# Mutating a minibinder against a bacterial GIY-YIG domain

The binder covers a helix of a bacterial GIY-YIG domain-containing protein, the loop that follows it and part of a neighboring strand. This surface mixes charged and polar side chains with exposed leucines. Two helices of the 94-residue binder lie against it, and the binder's tail extends toward the strand.

Target sequence: MEYYVYIIYNEVHDKYYIGQTYSLEKRITEHNLGLSKYTSKYIGGWKMIYSEKFQTREDAMKRERFLKKQKSKNFYRKLANQFMGN

Starting binder: SPYLSKRERLRIARRILREMRRIARAGDTSDAASDYAYSSFARLARIERLHPLSGEEVALIAESYALMRLVLLRALKARGQRPGDVYGYDRQGQ

Computed backbone of the complex, before any changes:
Amino acid sequence: MEYYVYIIYNEVHDKYYIGQTYSLEKRITEHNLGLSKYTSKYIGGWKMIYSEKFQTREDAMKRERFLKKQKSKNFYRKLANQFMGN
Amino acid sequence: SPYLSKRERLRIARRILREMRRIARAGDTSDAASDYAYSSFARLARIERLHPLSGEEVALIAESYALMRLVLLRALKARGQRPGDVYGYDRQGQ
């Protein structure tokens, strides 16, 4: 089983969301169709701006907690720029 | 080229909408119906990203998205699953 931690961004609403999944493609579809209670307020317009693969669920959980604790749009934007600039 | 003519985009959008209506009307909660909804969403989202769309195209796509949401919610319920339980986290606080 694959363990991804990801960040999605909604440009229209200037909102970031951090999550875990084992399918990046299907998960972004769920967010954009309003199928996640955490993002269903903002249907559509979600873009995957960062993702990171882990070997274990425990490591993915640690990374997700770290990213959520930042609570900083500047942090997420800088991380995404490094990721997308590659 | 990844760009499609308006005629081609309408043909694709109309076909997807017709199939999504059929799936929704039938109450089809199969894996195949779910897979069609996911792949068709990806195709329509690519069209939206690459083209300025007419009002007719926007309307067809919007209805297709509403039906995809309905079909995927029904499939999750039929499997005893919640949004985010299949492809999202398996932890609270999401």

Nothing here is measured: all structures and outcomes are computed predictions. Each trial mutates the baseline, the best design up to that point.

## 1. What happens with tyrosine 38 to glutamate and arginine 69 to methionine?

Predicted affinity is far lower, and the variant has no reliable pose. In the baseline, Tyr38 on the binder's second helix rests against target Lys26 and Thr29 and hydrogen-bonds to Glu30. Arg69, on the third helix, lies against target Leu33 and hydrogen-bonds to its backbone. Glutamate may repel Glu30, and methionine cannot donate arginine's hydrogen bond.

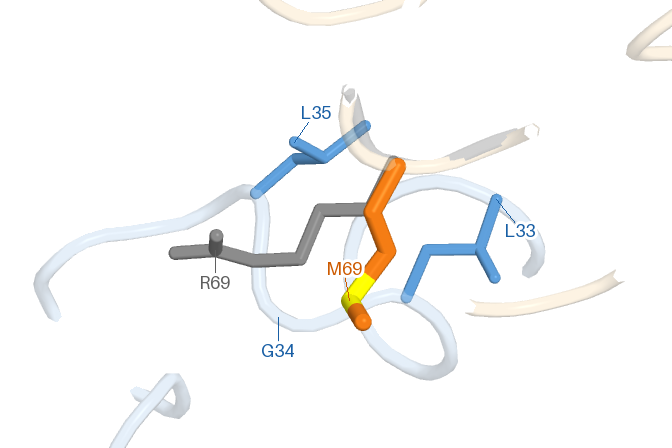
Arginine 69 to methionine, overlaid on the baseline pose near Leu33, Gly34 and Leu35, with the old side chain gray, the new one orange and target residues blue. Throughout, dashed lines are the polar contacts of just the one model drawn; the discussion ignores those that don't recur across predictions.

## 2. How do tyrosine 38 to histidine and arginine 91 to glutamine fare?

The pair scores below the baseline, with an uncertain placement. Histidine keeps a ring but may be too short to reach target Glu30 as tyrosine does. Arg91, in the binder's tail, only grazes target Met61 and Glu64, so position 38 is the likelier cause.

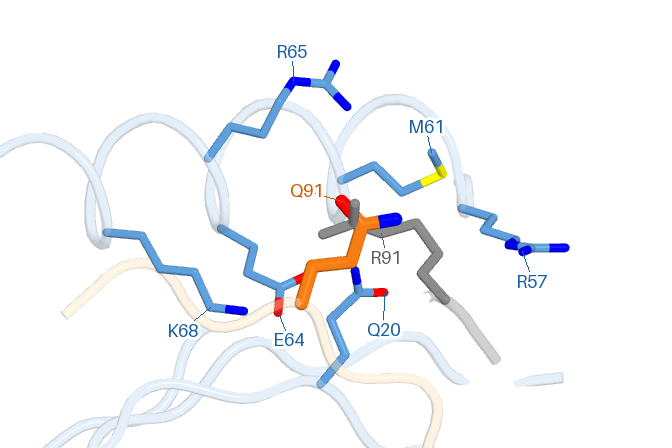
Arginine 91 to glutamine, overlaid on the baseline pose near target Met61 and Glu64.

## 3. What about aspartate 35 to phenylalanine with arginine 91 to glutamine?

These mutations are predicted to impair binding, and no dependable pose emerges. Asp35, on the binder's second helix, forms a salt bridge with target Lys26 that an uncharged ring cannot make. Its loss plausibly matters, though the tail mutation may contribute.

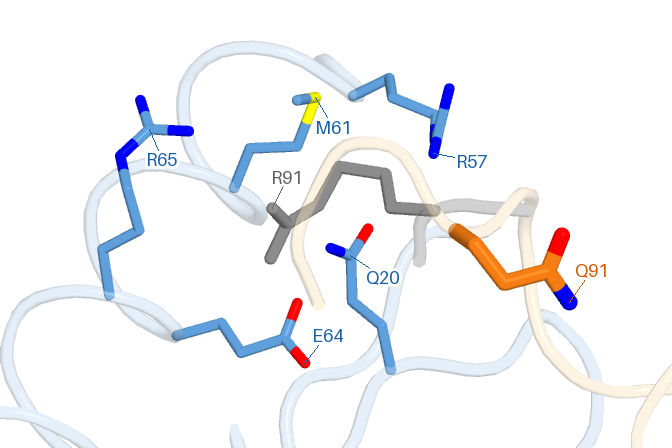
Arginine 91 to glutamine, with target Arg57, Met61 and Glu64.

## 4. What comes of tyrosine 38 to serine and arginine 69 to isoleucine?

The variant scores far below the baseline and cannot be placed with confidence. Serine keeps a hydroxyl but lacks the ring that covers target Lys26 and Thr29 and carries that hydroxyl out to Glu30. Isoleucine cannot replace arginine's hydrogen bond to the backbone of target Leu33.

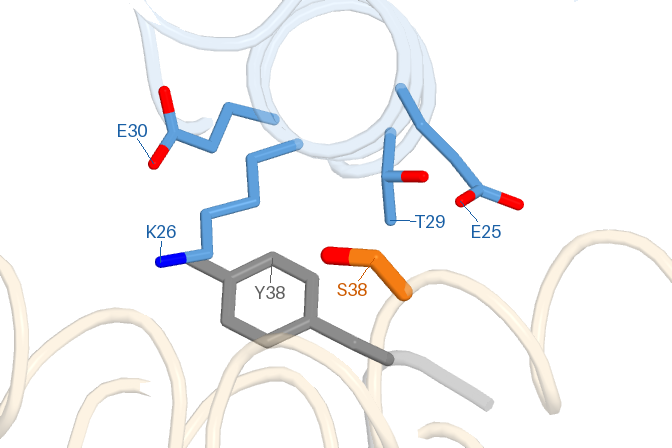
Tyrosine 38 to serine, with target Lys26, Thr29 and Glu30.

## 5. And tyrosine 38 to serine with arginine 91 to glutamate?

Predicted affinity is lower, again without a trustworthy pose. The drop is smaller than in trial 4, which shares Ser38. This suggests that replacing the hydrogen-bonding Arg69 with isoleucine costs more than reversing the charge of the peripheral Arg91.

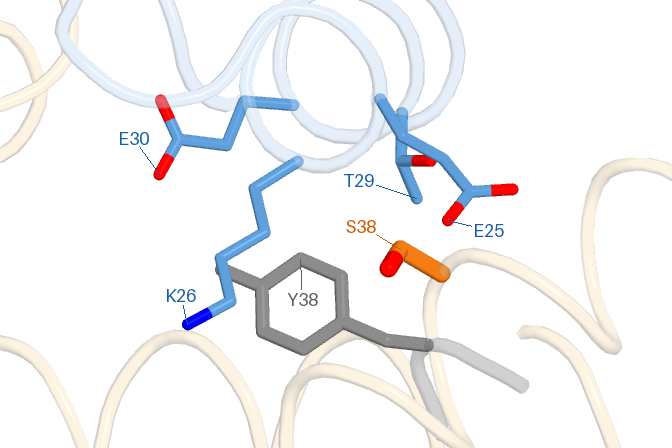
Tyrosine 38 to serine, beside target Glu25, Lys26, Thr29 and Glu30.

## 6. What do proline 83 to aspartate and glutamine 94 to methionine do?

Together they are predicted to improve binding, and both enter the baseline. Pro83, in the binder's tail, rested on target Leu35, while the terminal Gln94 only brushed the target. Neither replacement makes a lasting contact. Elsewhere, binder Tyr87 gains a backbone-to-backbone hydrogen bond with target Tyr22, and binder Asp90 bonds to target Ser36. The benefit may therefore come indirectly, from a rearranged tail.

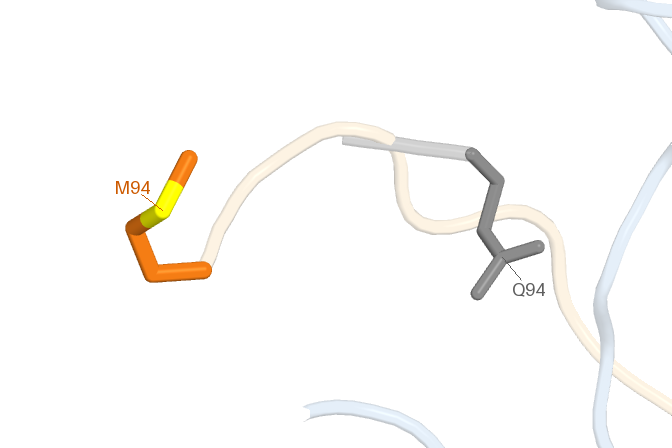
Glutamine 94 to methionine, with the old binder overlaid on the new pose and no target residue near enough to draw.

## 7. How does the binder respond to phenylalanine 41 to tyrosine and arginine 69 to valine?

It scores below the baseline. On the second helix, Tyr41 covers target Thr29, Asn32 and Leu33 just as phenylalanine did. Val69 touches target Leu33 and Leu35 but gives up the backbone hydrogen bond, suggesting that nonpolar contact alone is a poor substitute. The binder also shifts, and its Tyr87 loses the backbone pairing with target Tyr22.

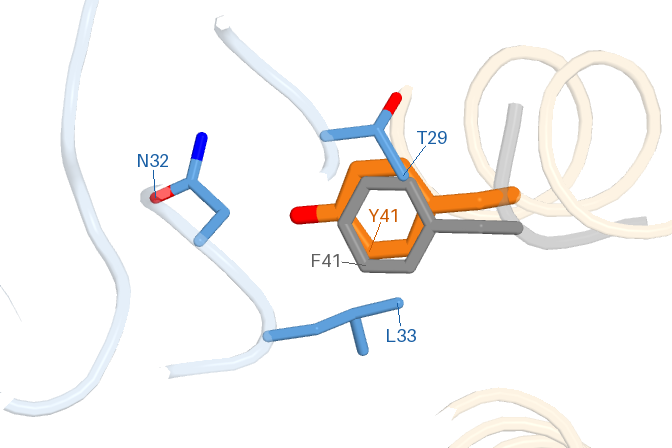
Phenylalanine 41 to tyrosine, with target Thr29, Asn32 and Leu33.

## 8. What follows from leucine 72 to threonine and aspartate 85 to tryptophan?

Predicted affinity is much lower, and the pose is unresolved. Leu72, on the binder's third helix, sits against target Leu35, which a smaller, polar threonine would probably cover less well. Asp85, in the tail, merely skims target Arg27, but tryptophan removes a complementary charge and adds considerable bulk.

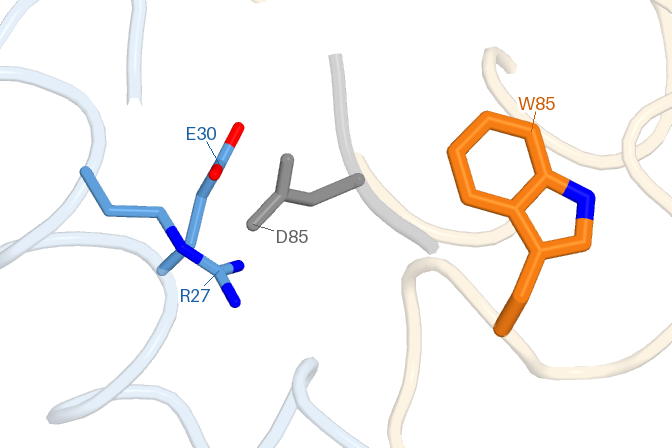
Aspartate 85 to tryptophan, overlaid on the baseline pose near target Arg27 and Glu30.

## 9. Where do leucine 76 to phenylalanine and valine 86 to glutamate lead?

The variant scores above the baseline and replaces it. Leu76, on the third helix, had no consistent target contact, whereas the larger Phe76 reaches target Glu30 and Leu35. In the tail, Val86 only grazed the target, and Glu86 has no stable partner. The pose moves, and binder Tyr87 loses its backbone hydrogen bonds to target Thr21 and Tyr22 and its contact with Ser23. The added packing may outweigh these losses, though neither mutation is tested alone.

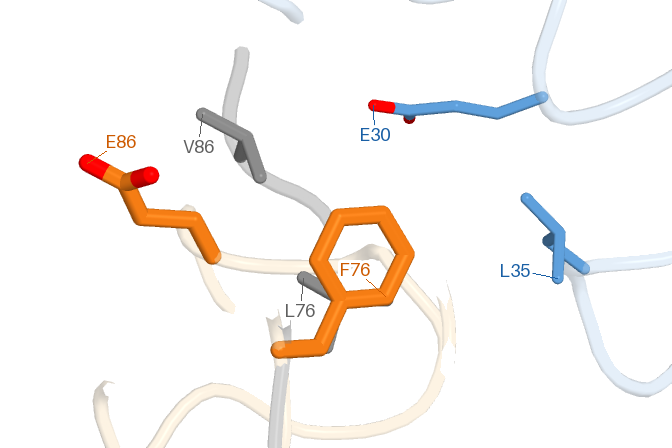
Leucine 76 to phenylalanine and valine 86 to glutamate, with the old binder overlaid on the new pose near target Glu30 and Leu35.

## 10. What is the effect of arginine 91 to glutamate and glutamine 92 to phenylalanine?

Predicted affinity is about the same, so the baseline stays. By now, the backbone of binder Arg91 hydrogen-bonds to target Tyr17, and binder Gln92 rests on the target's own Tyr38. Neither new residue holds a contact, which suggests that this end of the tail contributes little.

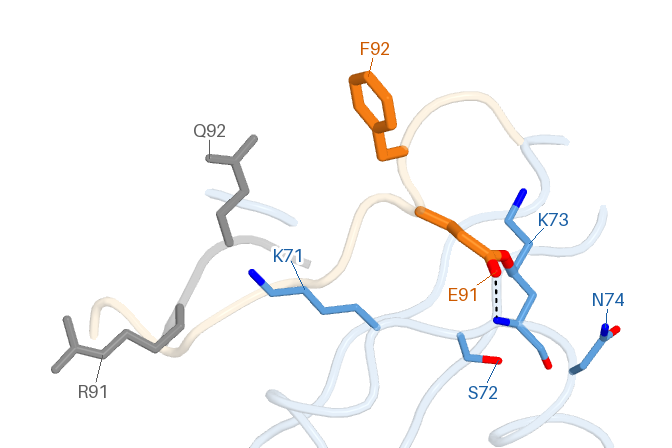
Arginine 91 to glutamate and glutamine 92 to phenylalanine, with the old binder overlaid on the new pose near target Lys71, Ser72, Lys73 and Asn74.

## 11. How do tyrosine 38 to threonine and glycine 84 to tyrosine turn out?

They are predicted to impair binding severely, leaving no credible pose. Threonine is probably too short to span target Lys26, Thr29 and Glu30 as binder Tyr38 does. Gly84, in the tail, lightly touches target Arg27 and Glu30, and a large ring there could crowd them or restrict the backbone.

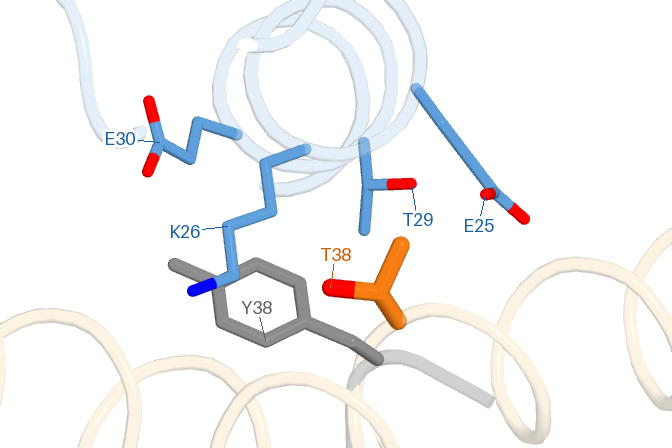
Tyrosine 38 to threonine, with target Lys26, Thr29 and Glu30.

## 12. What about tyrosine 38 to valine and aspartate 85 to glutamine?

This design scores far below the baseline, and its position is uncertain. Valine has neither tyrosine's broad face nor a hydroxyl for target Glu30. Binder Asp85 has only a marginal contact with target Arg27, so the loss of Tyr38 seems the stronger explanation.

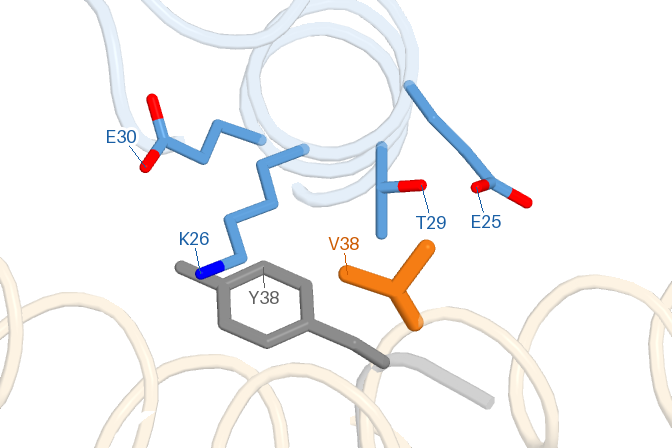
Tyrosine 38 to valine, with target Lys26, Thr29 and Glu30.

## 13. What happens with arginine 69 to proline and phenylalanine 76 to leucine?

Predicted affinity is far lower, with no reliable pose. In this baseline, binder Arg69 hydrogen-bonds to the backbones of target Leu33 and Gly34 and lies against Leu33 and Leu35. Proline cannot make those bonds and may kink the helix. Returning to Leu76 also removes the ring that covers target Glu30 and Leu35.

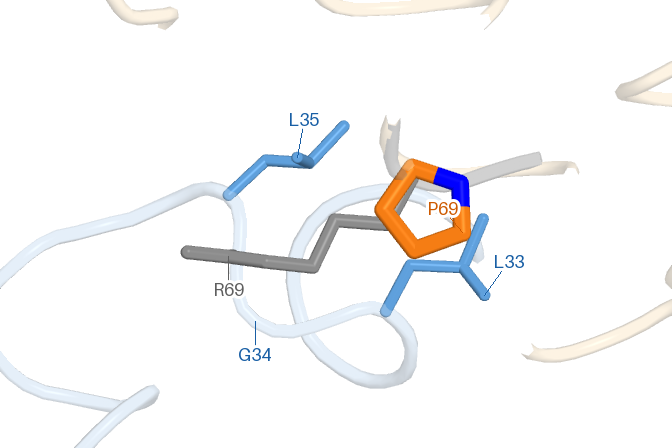
Arginine 69 to proline, with target Leu33, Gly34 and Leu35.

## 14. How do tyrosine 87 to phenylalanine and methionine 94 to isoleucine compare with the baseline?

They score about level with it and are not kept. Binder Tyr87 now only skims target Arg57, while Phe87 settles against Gln20 and Thr21 on the target's strand. Position 94 makes only glancing contacts with either side chain. The contacts do not explain why the extra packing brings no gain.

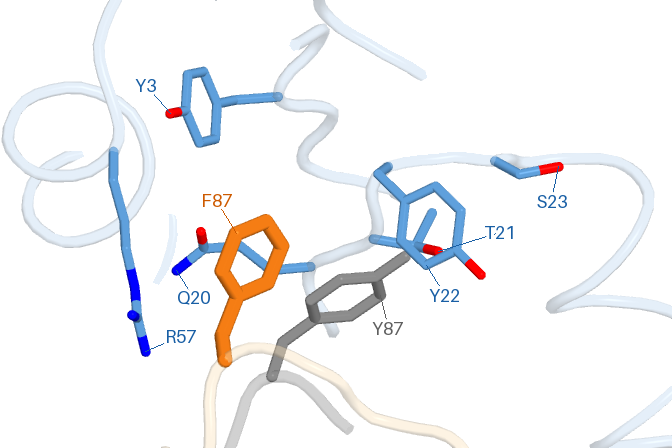
Tyrosine 87 to phenylalanine, with target Gln20, Thr21 and Arg57.

## 15. What comes of phenylalanine 41 to histidine and glutamine 81 to arginine?

Predicted affinity is higher, and both mutations are carried forward. His41 keeps phenylalanine's contacts with target Thr29 and Leu33, loses the one with Asn32 and adds a hydrogen bond to Thr29. In the binder's loop, Gln81 had no regular partner, but Arg81 forms a salt bridge with target Glu30, despite lying near the like-charged Arg27. The pose shifts, and either new polar interaction could account for the gain.

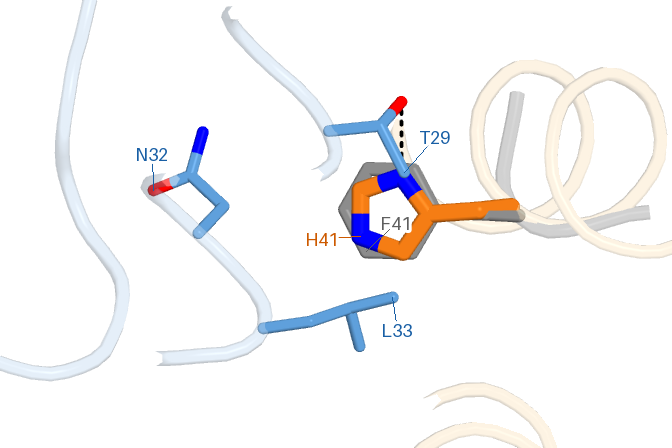
Phenylalanine 41 to histidine, with target Thr29, Asn32 and Leu33.

## 16. What do histidine 41 to phenylalanine and tyrosine 65 to lysine do?

Predicted affinity is essentially unchanged, and the baseline stands. Phe41 gives up the hydrogen bond to target Thr29 and regains Asn32. On the third helix, Lys65 touches target Leu33 as tyrosine did, presumably through its hydrocarbon stem. As the binder shifts, its Tyr87 gains contact with target Tyr3 and Thr21, and its Tyr89 stops packing against Gln20. Histidine appears dispensable, unless these other changes compensate.

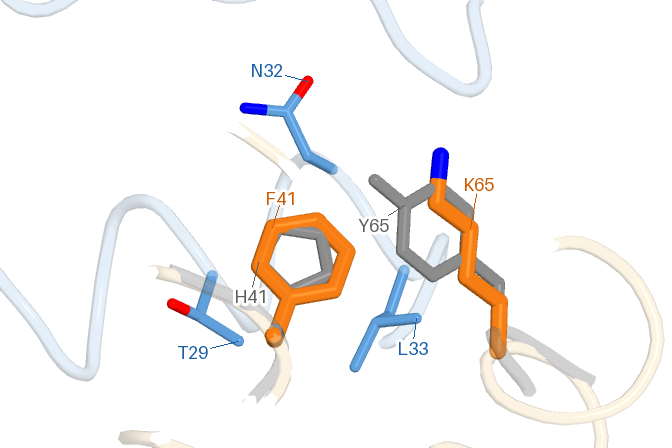
Histidine 41 to phenylalanine and tyrosine 65 to lysine, with target Thr29, Asn32 and Leu33.

## 17. How do methionine 68 to leucine and glutamate 86 to phenylalanine fare?

The pair is predicted to impair binding greatly. Met68, on the third helix, lies against target Leu33, which the shorter Leu68 hardly reaches. Glu86 only brushed target Tyr38, but in a shifted pose Phe86 moves onto target Glu30, and binder Tyr87 gains contacts with Glu30 and Lys26. Binder Arg81 loses its salt bridge and leaves target Arg27. The new contacts seem a poor exchange for that bridge and the cover over Leu33.

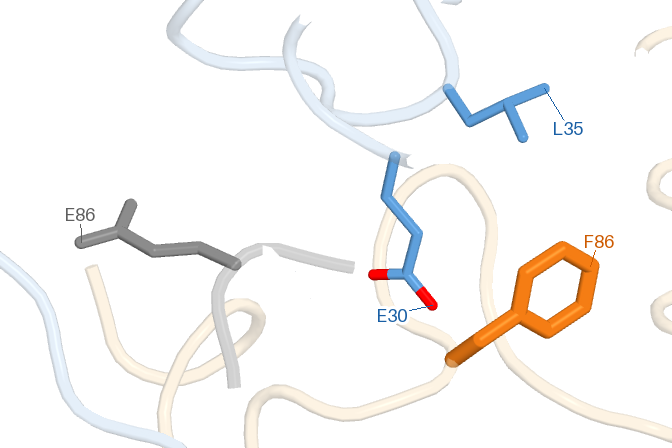
Glutamate 86 to phenylalanine, with the old binder overlaid on the new pose near target Glu30 and Leu35.

## 18. What follows from leucine 72 to phenylalanine and arginine 91 to valine?

The variant scores far below the baseline. Phe72 keeps leucine's contact with target Leu35 and adds Leu33, while Val91 grazes target Tyr38 and Glu64 where arginine had no firm contact. The pose changes: binder Gly84 gains a backbone hydrogen bond to target Arg27, but binder Phe76 comes off Glu30. The larger ring at 72 may disturb a close fit.

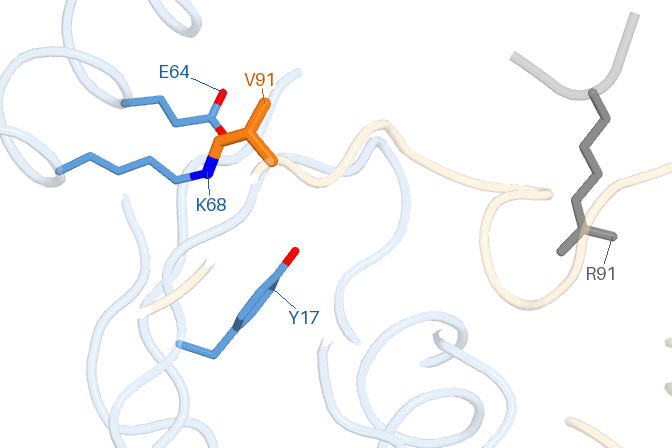
Arginine 91 to valine, with the old binder overlaid on the new pose near target Tyr17, Glu64 and Lys68.

## 19. What is the effect of leucine 72 to glutamine and glutamate 86 to asparagine?

Predicted affinity is much lower, and no convincing pose is found. Glutamine puts a polar amide where leucine meets the nonpolar target Leu35. Since binder Glu86 scarcely touches the target, position 72 is the likelier cause. Together with trials 8 and 18, this suggests that both size and hydrophobicity matter there.

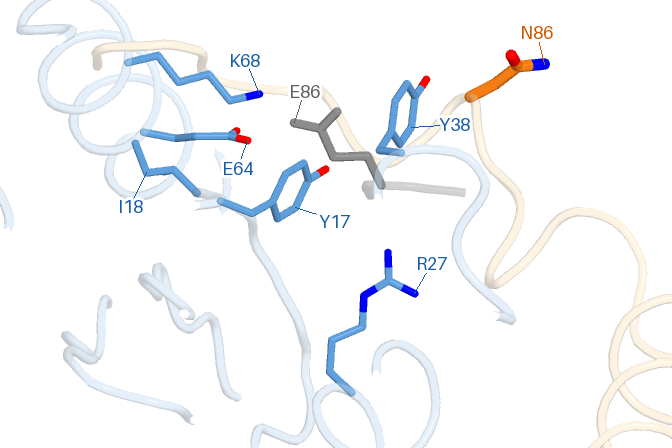
Glutamate 86 to asparagine, overlaid on the baseline pose near target Arg27, Tyr38 and Glu64.

## The resulting design

The best design comes from trial 15 and carries His41, Phe76, Arg81, Asp83, Glu86 and Met94. It scores far above the starting binder, and its interface is predicted with confidence.

Final binder: SPYLSKRERLRIARRILREMRRIARAGDTSDAASDYAYSSHARLARIERLHPLSGEEVALIAESYALMRLVLLRAFKARGRRDGDEYGYDRQGM

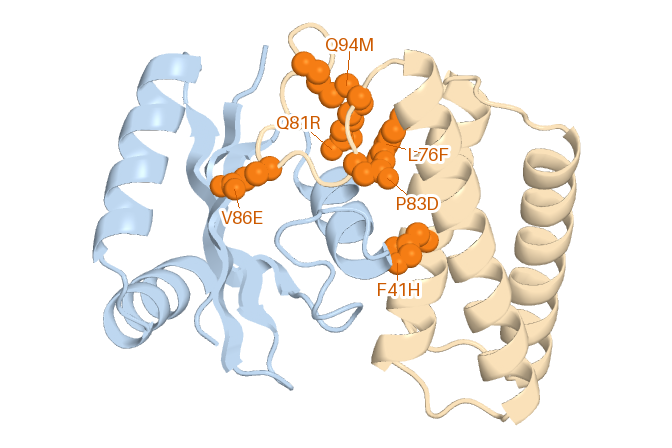
The final complex, with the target pale blue, the binder pale orange and side chains that differ from the start as orange spheres.

## What does this target want from a binder?

The predictions favor nonpolar cover for target Leu33 and Leu35, supplied by binder Tyr65, Met68, Leu72, Leu73 and Phe76. Leucine appears to suit position 72 and a large ring position 76, while 65 tolerates lysine in one pairing. Arg69 adds hydrogen bonds to the target backbone at Leu33 and Gly34.

Along the target helix, they favor Tyr38 for its ring and its hydrogen bond to Glu30, an acid at 35 facing Lys26, and arginine at 81 facing Glu30. Histidine or phenylalanine serves at 41. In the tail, binder Tyr89 meets target Gln20 and Arg57, and Asp90 meets Tyr22, though neither is mutated here. Other tail contacts vary from pose to pose.

Because the mutations come in pairs, individual roles remain inferences. The predictions argue against replacing Tyr38 or Arg69, putting polar or bulky residues at 72, and adding contacts at the expense of the salt bridges or the packing around the target's two leucines.